The binder, a nanobody, covered a surface of the DNA polymerase beta subunit made of a charged helical face, the proline- and tyrosine-bearing loop after it, and parts of a second helix and the chain's tail.

The target sequence, possibly a single domain: MTKLSISNSDKKILEQILSKYPYRFYAYGSRTKGTARKYSDLDLCYQEEIPSYVLIEIKKDLEESNLPFIVELVNWKYMRPTFQKMIKKDLLPLS

The starting nanobody: QVQLQESGGGLVQAGGSLRLSCAASGTTVSNHASGWYRQAPGKEREFVAAILRSGGTAYADSVKGRFTISRDNAKNTVYLQMNSLKPEDTAVYYCAVRELGEDGSTSRLYWGQGTQVTVSS

The two are predicted to dock like this:
Amino acid sequence: MTKLSISNSDKKILEQILSKYPYRFYAYGSRTKGTARKYSDLDLCYQEEIPSYVLIEIKKDLEESNLPFIVELVNWKYMRPTFQKMIKKDLLPLS
Amino acid sequence: QVQLQESGGGLVQAGGSLRLSCAASGTTVSNHASGWYRQAPGKEREFVAAILRSGGTAYADSVKGRFTISRDNAKNTVYLQMNSLKPEDTAVYYCAVRELGEDGSTSRLYWGQGTQVTVSS
């Protein structure tokens, strides 16, 4: 089973932030593949059309947190289809 | 175990109103983000409204000004007041609640079974 490559304390910070919002989030990229370095970005995507001012609030919470890496937050529907196919099997739900 | 039960759906004429209820058990709505989603035949489930853990509210553009999400902590229930209903609002409406697990490192979005809303022209 794919595991998210972040420390338990960082996982708690992340989930405390995401739990403020009733949306589905998925991880992908290096932190789901065992190739992440300590400061590698955490790549997240969502599939809903989150209202823009809520999305700004989520990004602000992530930026202002004590997480030691950048969290990239991308709408799945705007990813290129070839990229979607490449990562679909490796998406890790955070909800 | 978290369980969510929607009610209040039905058939209504365009321009009418309905109030949906989502009764929660196995969790409390007061400390959790809650939302309403809907799914029309042949379409993906889409976001309708949220009440964030902070108490702030958010709405999809298609329902803003017509729908109001609220919660009653004493009754452990989330509501969606739907006014000025249009045929395009016809869908199964689902309640969702995001709960943070006891260890703080996992959260889950729980879903109800849905309630049908049909708006006739």

Numbering runs sequentially along each chain rather than by an antibody scheme. Every structure and binding outcome here was computed, not measured.

Trial 1 made Ala33→Leu/Ser107→Thr in the starting design, the initial running best. Ala33 in CDR1 had packed against the target's Tyr21 and Pro22, while Ser107 in CDR3 hydrogen-bonded to its Glu15. The pair was predicted to be strongly destabilizing for binding. No reliable pose emerged; either larger side chain may have crowded a close fit.

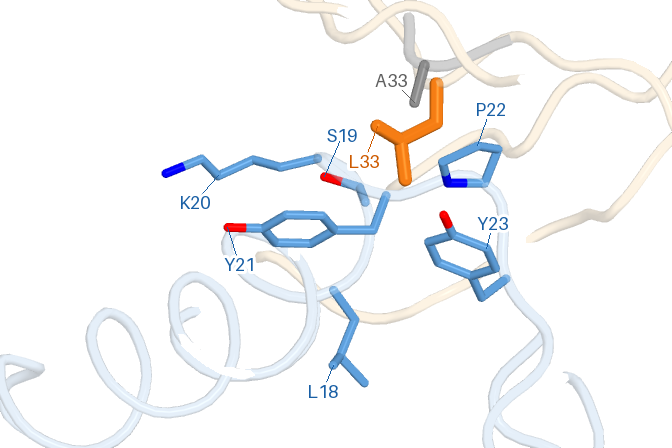
Ala33→Leu overlaid on the earlier pose near Tyr21 and Pro22, with the old side chain gray, the new one orange and target residues blue. In every panel, a dashed line is a polar contact in that particular model; the text follows the consensus of the predictions, so the two can differ.

Trial 2, Ser34→His/Asp103→Leu, changed residues that only grazed the target's Pro22 and Lys12, respectively. The variant lost much of its predicted affinity. Its placement was uncertain, and such faint original contacts do not explain why.

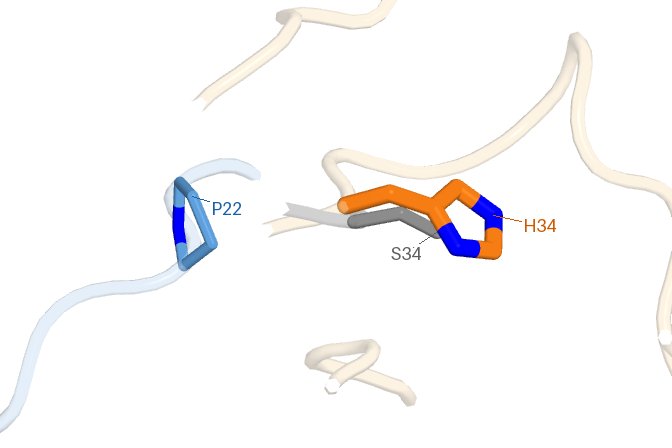
Ser34→His beside the target's Pro22.

Trial 3 was Ser34→Thr/Ser105→Gly. Ser34 lay at the edge of the target's Pro22, and Ser105 packed against its Lys11 and made a backbone hydrogen bond to it. In modelled binding, this was a large step backward from the running best. The complex could not be placed with confidence. Glycine can keep a backbone bond, but may have loosened CDR3.

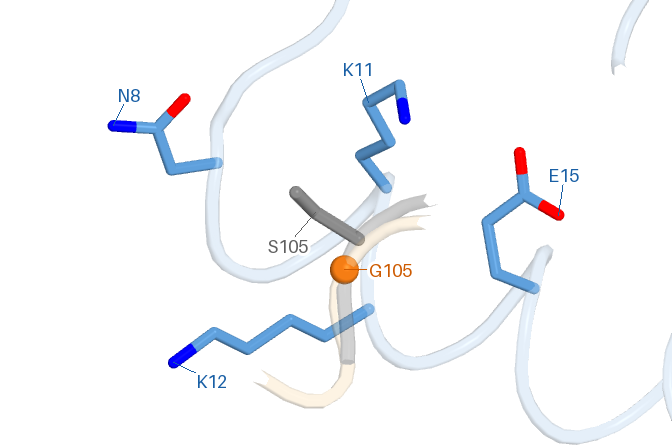
Ser105→Gly with the target's Asn8, Lys11, Lys12 and Glu15.

Trial 4 tried Arg53→Lys/Ser107→Asn. Arg53 in CDR2 had hydrogen-bonded to the target's Ser19 and met Lys20 through both packing and a backbone-to-backbone bond; Ser107 held the target's Glu15. The computed verdict was sharply unfavorable for binding, with no dependable pose. Asparagine may not reproduce serine's short reach to the carboxylate, though either mutation could be responsible.

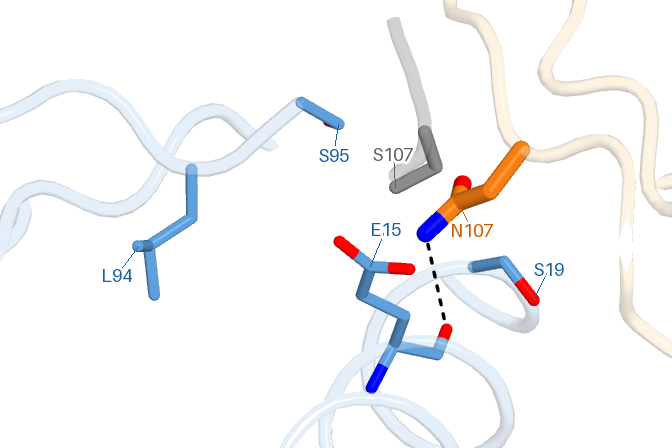
Ser107→Asn near the target's Glu15, Ser19, Leu94 and Ser95.

Trial 5, Arg53→Lys/Gly104→Ile, repeated that change beside the target's Ser19 and Lys20 and replaced a glycine skimming its Lys11, Lys12 and Glu15. Predicted affinity fell steeply. No convincing complex formed in the model. A branched side chain might strain the CDR3 turn, but the lysine remained a suspect too.

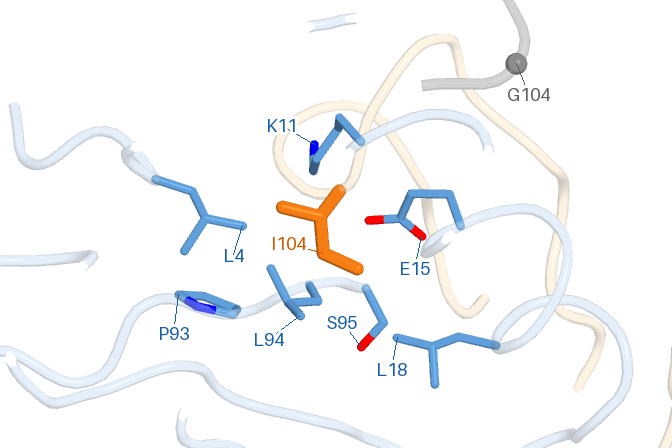
Gly104→Ile overlaid on the earlier pose near the target's Lys11, Glu15 and Leu94.

Trial 6 introduced Gly35→Lys/Leu100→Gln. Gly35 had brushed the target's Pro22, and Leu100 lay along its helix against Glu15, Gln16 and Ser19. For predicted binding, this fell far behind the running best. The pose was unresolved. Lysine may have found no room, or glutamine may have covered the helix less well than a nonpolar leucine.

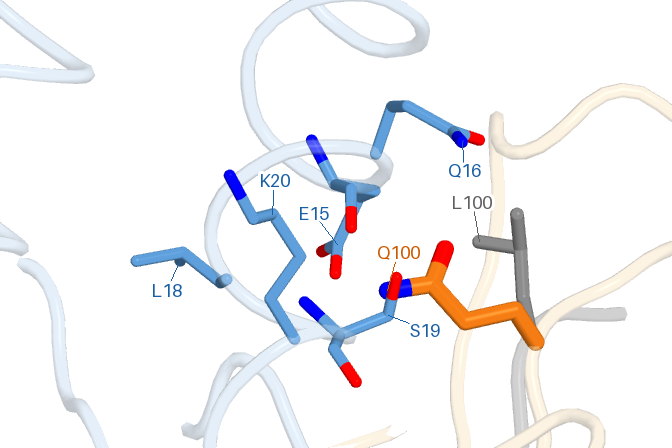
Leu100→Gln overlaid on the earlier pose by the target's Glu15, Gln16 and Ser19.

Trial 7, Leu100→Tyr/Thr106→Arg, altered the same helix-packing leucine and a threonine in marginal contact with the target's Lys11 and Glu15. The model judged it heavily destabilizing for binding and offered no trustworthy pose. Both replacements were bulkier, which may have pushed CDR3 off the helix.

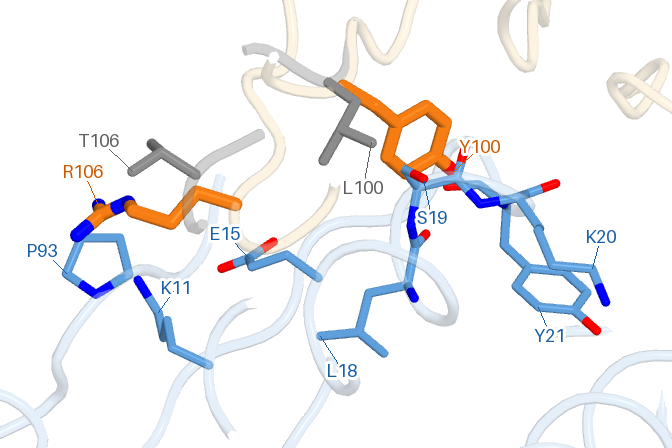
Leu100→Tyr/Thr106→Arg overlaid on the earlier pose near the target's Lys11, Glu15 and Ser19.

Trial 8 was Tyr59→Trp/Arg98→Ile. Tyr59 only skirted the target's Pro51 and Tyr53. Arg98 in CDR3 formed a salt bridge with the target's Glu15, hydrogen-bonded to the backbone of Leu18, Tyr23 and Leu94, and packed against Leu18 and Ser19. The variant was predicted to lose a great deal of affinity. It had no settled pose, plausibly because isoleucine cannot donate the bonds with which the guanidinium tied helix, loop and tail together.

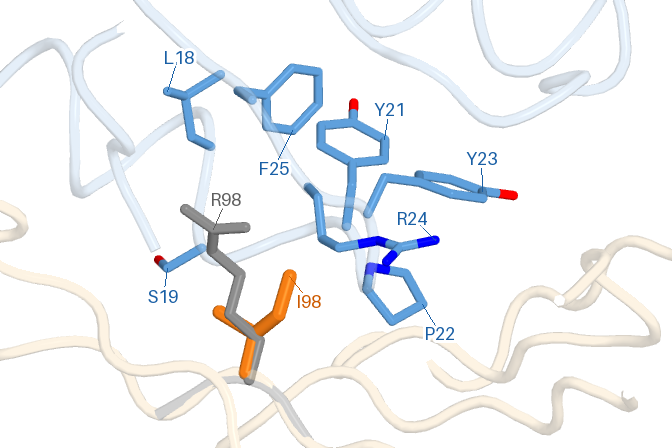
Arg98→Ile overlaid on the earlier pose among the target's Leu18, Ser19, Pro22 and Tyr23.

Trial 9, Arg53→Asp/Arg98→Val, replaced both the arginine at the target's Ser19 and Lys20 and the one bridging its helix, loop and tail. Computed binding was a major retreat from the running best. The pose was again uncertain. Valine lacks Arg98's reach and donors, a likely cause, although the charge reversal in CDR2 may have contributed.

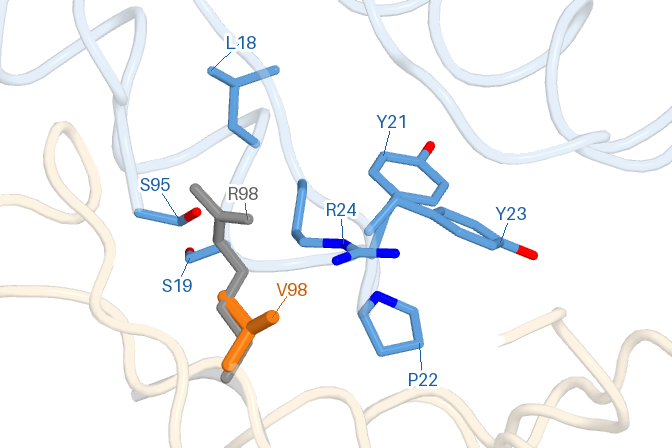
Arg98→Val overlaid on the earlier pose near the target's Leu18, Tyr23 and Ser95.

Trial 10 made Tyr59→Met/Leu109→Phe. Tyr59 had lightly touched the target's Pro51 and Tyr53, and Leu109 rested on its Pro22 and Arg24. The predicted effect on binding was plainly destabilizing. Met59 grazed only Pro51, while Phe109 extended its packing to the target's Tyr23 and Ser95, and the binder's Ser107 lost its backbone bond to Glu15. The ring may have gained its contacts by displacing CDR3.

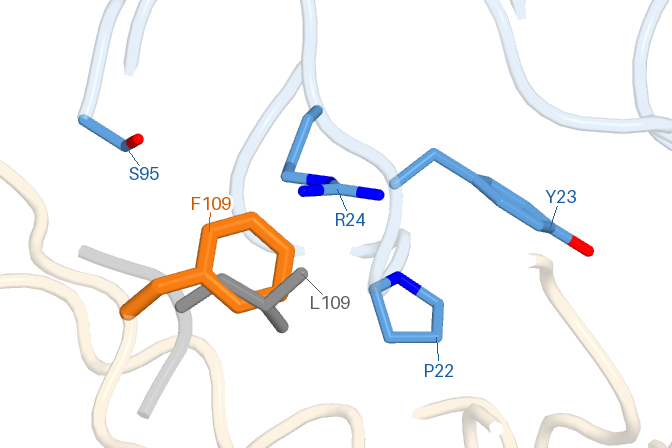
Leu109→Phe against the target's Pro22, Tyr23, Arg24 and Ser95.

Trial 11, Arg98→Ser/Gly104→Asn, changed the bridging arginine and the glycine near the target's Lys11, Lys12 and Glu15. Modelled affinity dropped sharply, and no credible pose remained. Serine is polar, but probably too short to reach the backbone groups that arginine held.

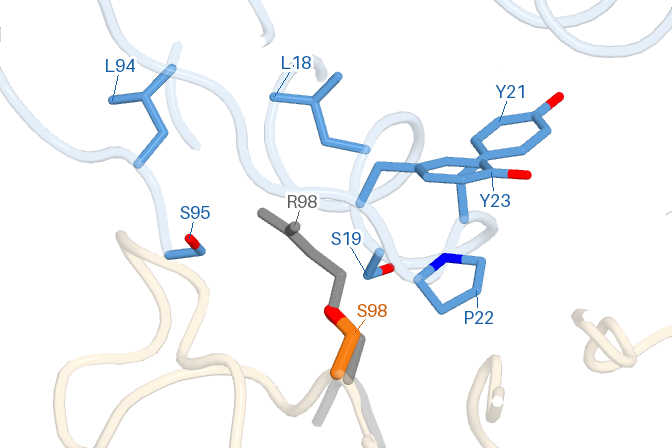
Arg98→Ser overlaid on the earlier pose by the target's Leu18, Tyr23 and Leu94.

Trial 12 was Ala58→Thr/Leu100→Val. Ala58 sat at the fringe of the target's Tyr23, Pro51, Tyr53 and Val54, and Leu100 covered its Glu15, Gln16 and Ser19. In predicted binding, this was far below the running best. The binder could not be positioned reliably. Valine might fall short of the helix, or threonine might crowd the alanine's niche.

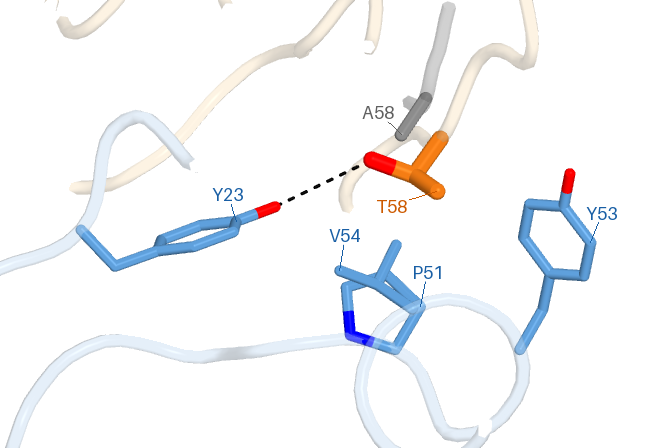
Ala58→Thr with the target's Tyr23, Pro51, Tyr53 and Val54.

Trial 13, Ser34→Ile/Ala58→Met, enlarged the serine bordering the target's Pro22 and that same alanine. The calculation found it severely destabilizing for binding, with no clear pose. Crowding at position 58 would fit both substitutions tried there, but neither was made alone.

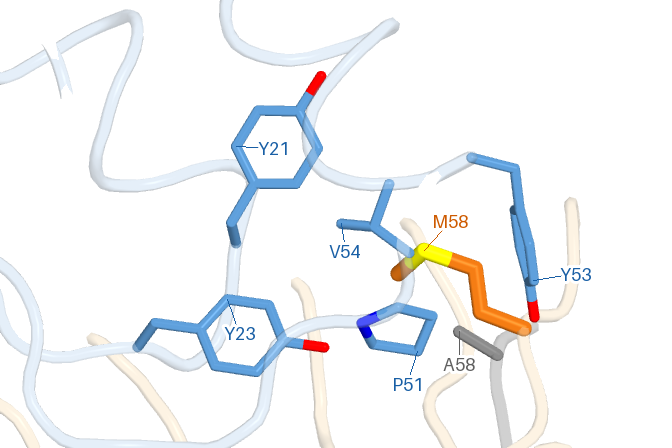
Ala58→Met among the target's Tyr21, Tyr23, Pro51, Tyr53 and Val54.

Trial 14 introduced Thr57→Leu/Gly101→Ser. The binder's Thr57 had made a backbone hydrogen bond to the target's Tyr53, while Gly101 had no persistent contact. The variant gained predicted affinity and became the running best. Leu57 kept the bond and Ser101 stayed clear of the target, so the contacts do not explain the gain; serine may have steadied CDR3.

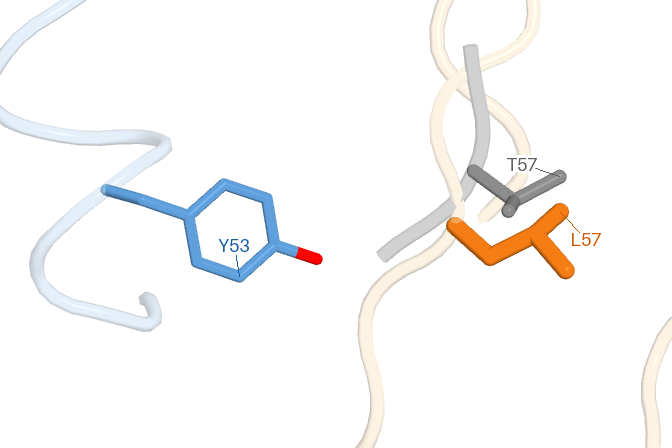
Thr57→Leu beside the target's Tyr53.

Trial 15 added Gly56→Lys/Thr106→Ser to that design. Gly56 in CDR2 had made no lasting contact, and Thr106 only brushed the target's Lys11 and Glu15. In computed binding, this was an improvement over the running best, and both mutations were kept. Lys56 formed a salt bridge with the target's Glu57, while Ser106 remained peripheral. The new charge pair is the likelier explanation, though it was not isolated.

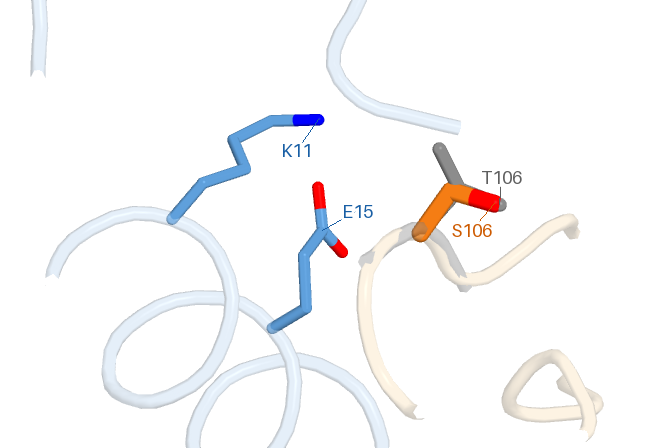
Thr106→Ser near the target's Lys11 and Glu15.

Trial 16 was Ser34→Val/Arg53→Leu. Ser34 still grazed the target's Pro22. Arg53 retained its contacts with the target's Ser19 and Lys20, and by now also hydrogen-bonded to the backbone of Gln16. The pair was predicted to stabilize binding and was carried forward. Leu53 gave up the bonds to Gln16 and Ser19 but kept the backbone bond and packing with Lys20, which the binder's Ala33 now touched too. Val34 stayed marginal.

Leucine may suit the aliphatic stem of Lys20 without placing another positive charge beside it. The earlier losses involving positions 34 and 53 evidently did not mean that those residues were irreplaceable.

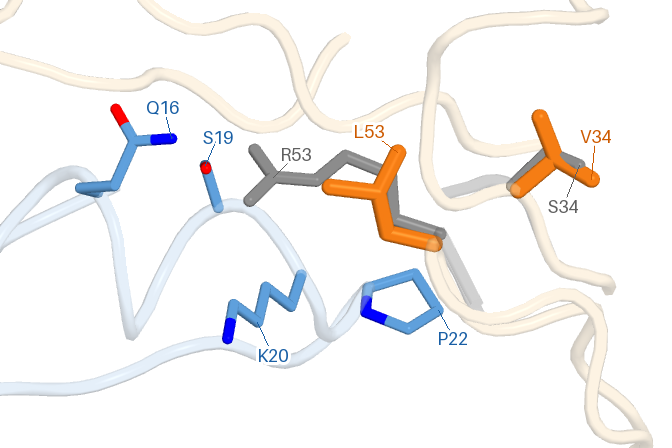
Ser34→Val/Arg53→Leu with the target's Gln16, Ser19, Lys20 and Pro22.

Trial 17 tried Gly104→Asn/Ser105→Leu. Gly104 skimmed the target's Lys11, Lys12 and Glu15, while Ser105 made its backbone bond to Lys11 and now packed against Lys12. Predicted affinity was about unchanged, and the running best stood. Asn104 packed against Lys12, and Leu105 kept the backbone bond while touching the target's Asn8, Lys11 and Lys12. Extra packing on this polar edge apparently added little. The tolerated asparagine also pointed toward Arg98→Ser as the cause of the loss in trial 11, although the background differed.

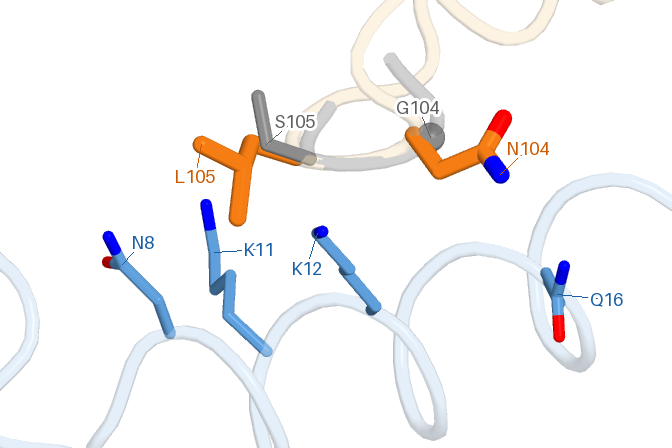
Gly104→Asn/Ser105→Leu by the target's Asn8, Lys11, Lys12 and Gln16.

The best design overall came from trial 16 and carried Ser34→Val/Arg53→Leu/Gly56→Lys/Thr57→Leu/Gly101→Ser/Thr106→Ser. It was predicted to bind far better than the start, with a confidently modelled interface.

Its sequence: QVQLQESGGGLVQAGGSLRLSCAASGTTVSNHAVGWYRQAPGKEREFVAAILLSGKLAYADSVKGRFTISRDNAKNTVYLQMNSLKPEDTAVYYCAVRELSEDGSSSRLYWGQGTQVTVSS

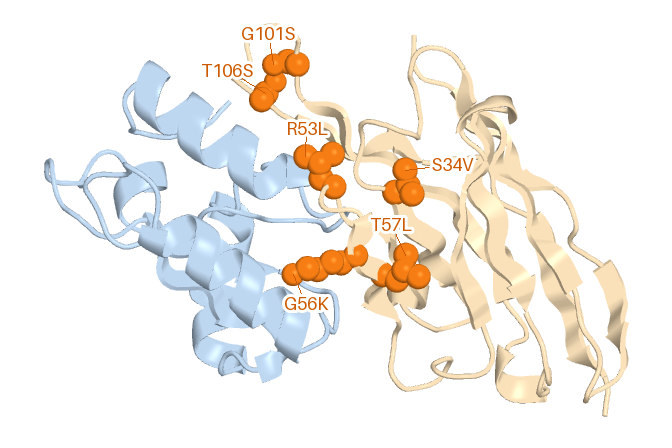
The final complex, with the target pale blue, the binder pale orange and side chains that differ from the start as orange spheres.

For this target, the predictions favor an arginine at binder position 98, donating hydrogen bonds to the backbone of the target's Leu18, Tyr23 and Leu94; its salt bridge to Glu15 was absent from the final model. They favor compact nonpolar residues around the target's Tyr21 and Pro22, supplied by Ala33, Ala50, Leu52 and Leu109. From the framework, Tyr37 bonded to the target's Pro22 backbone and Glu48, Phe47 covered Tyr23, Glu48 and Pro51, and Trp111 lay against Arg24. Along the helices, the preferred binder had leucines at 53 and 100, a small hydroxyl at 107 for the target's Glu15, a backbone bond from 105 to Lys11, and a lysine at 56 facing Glu57.

With the caveat that every mutation came paired, the predictions argue against shortening Arg98, replacing Leu100 or Ser107, and adding bulk at binder positions 33, 35, 58 or 109. Extra contacts alone were no assurance of better predicted binding.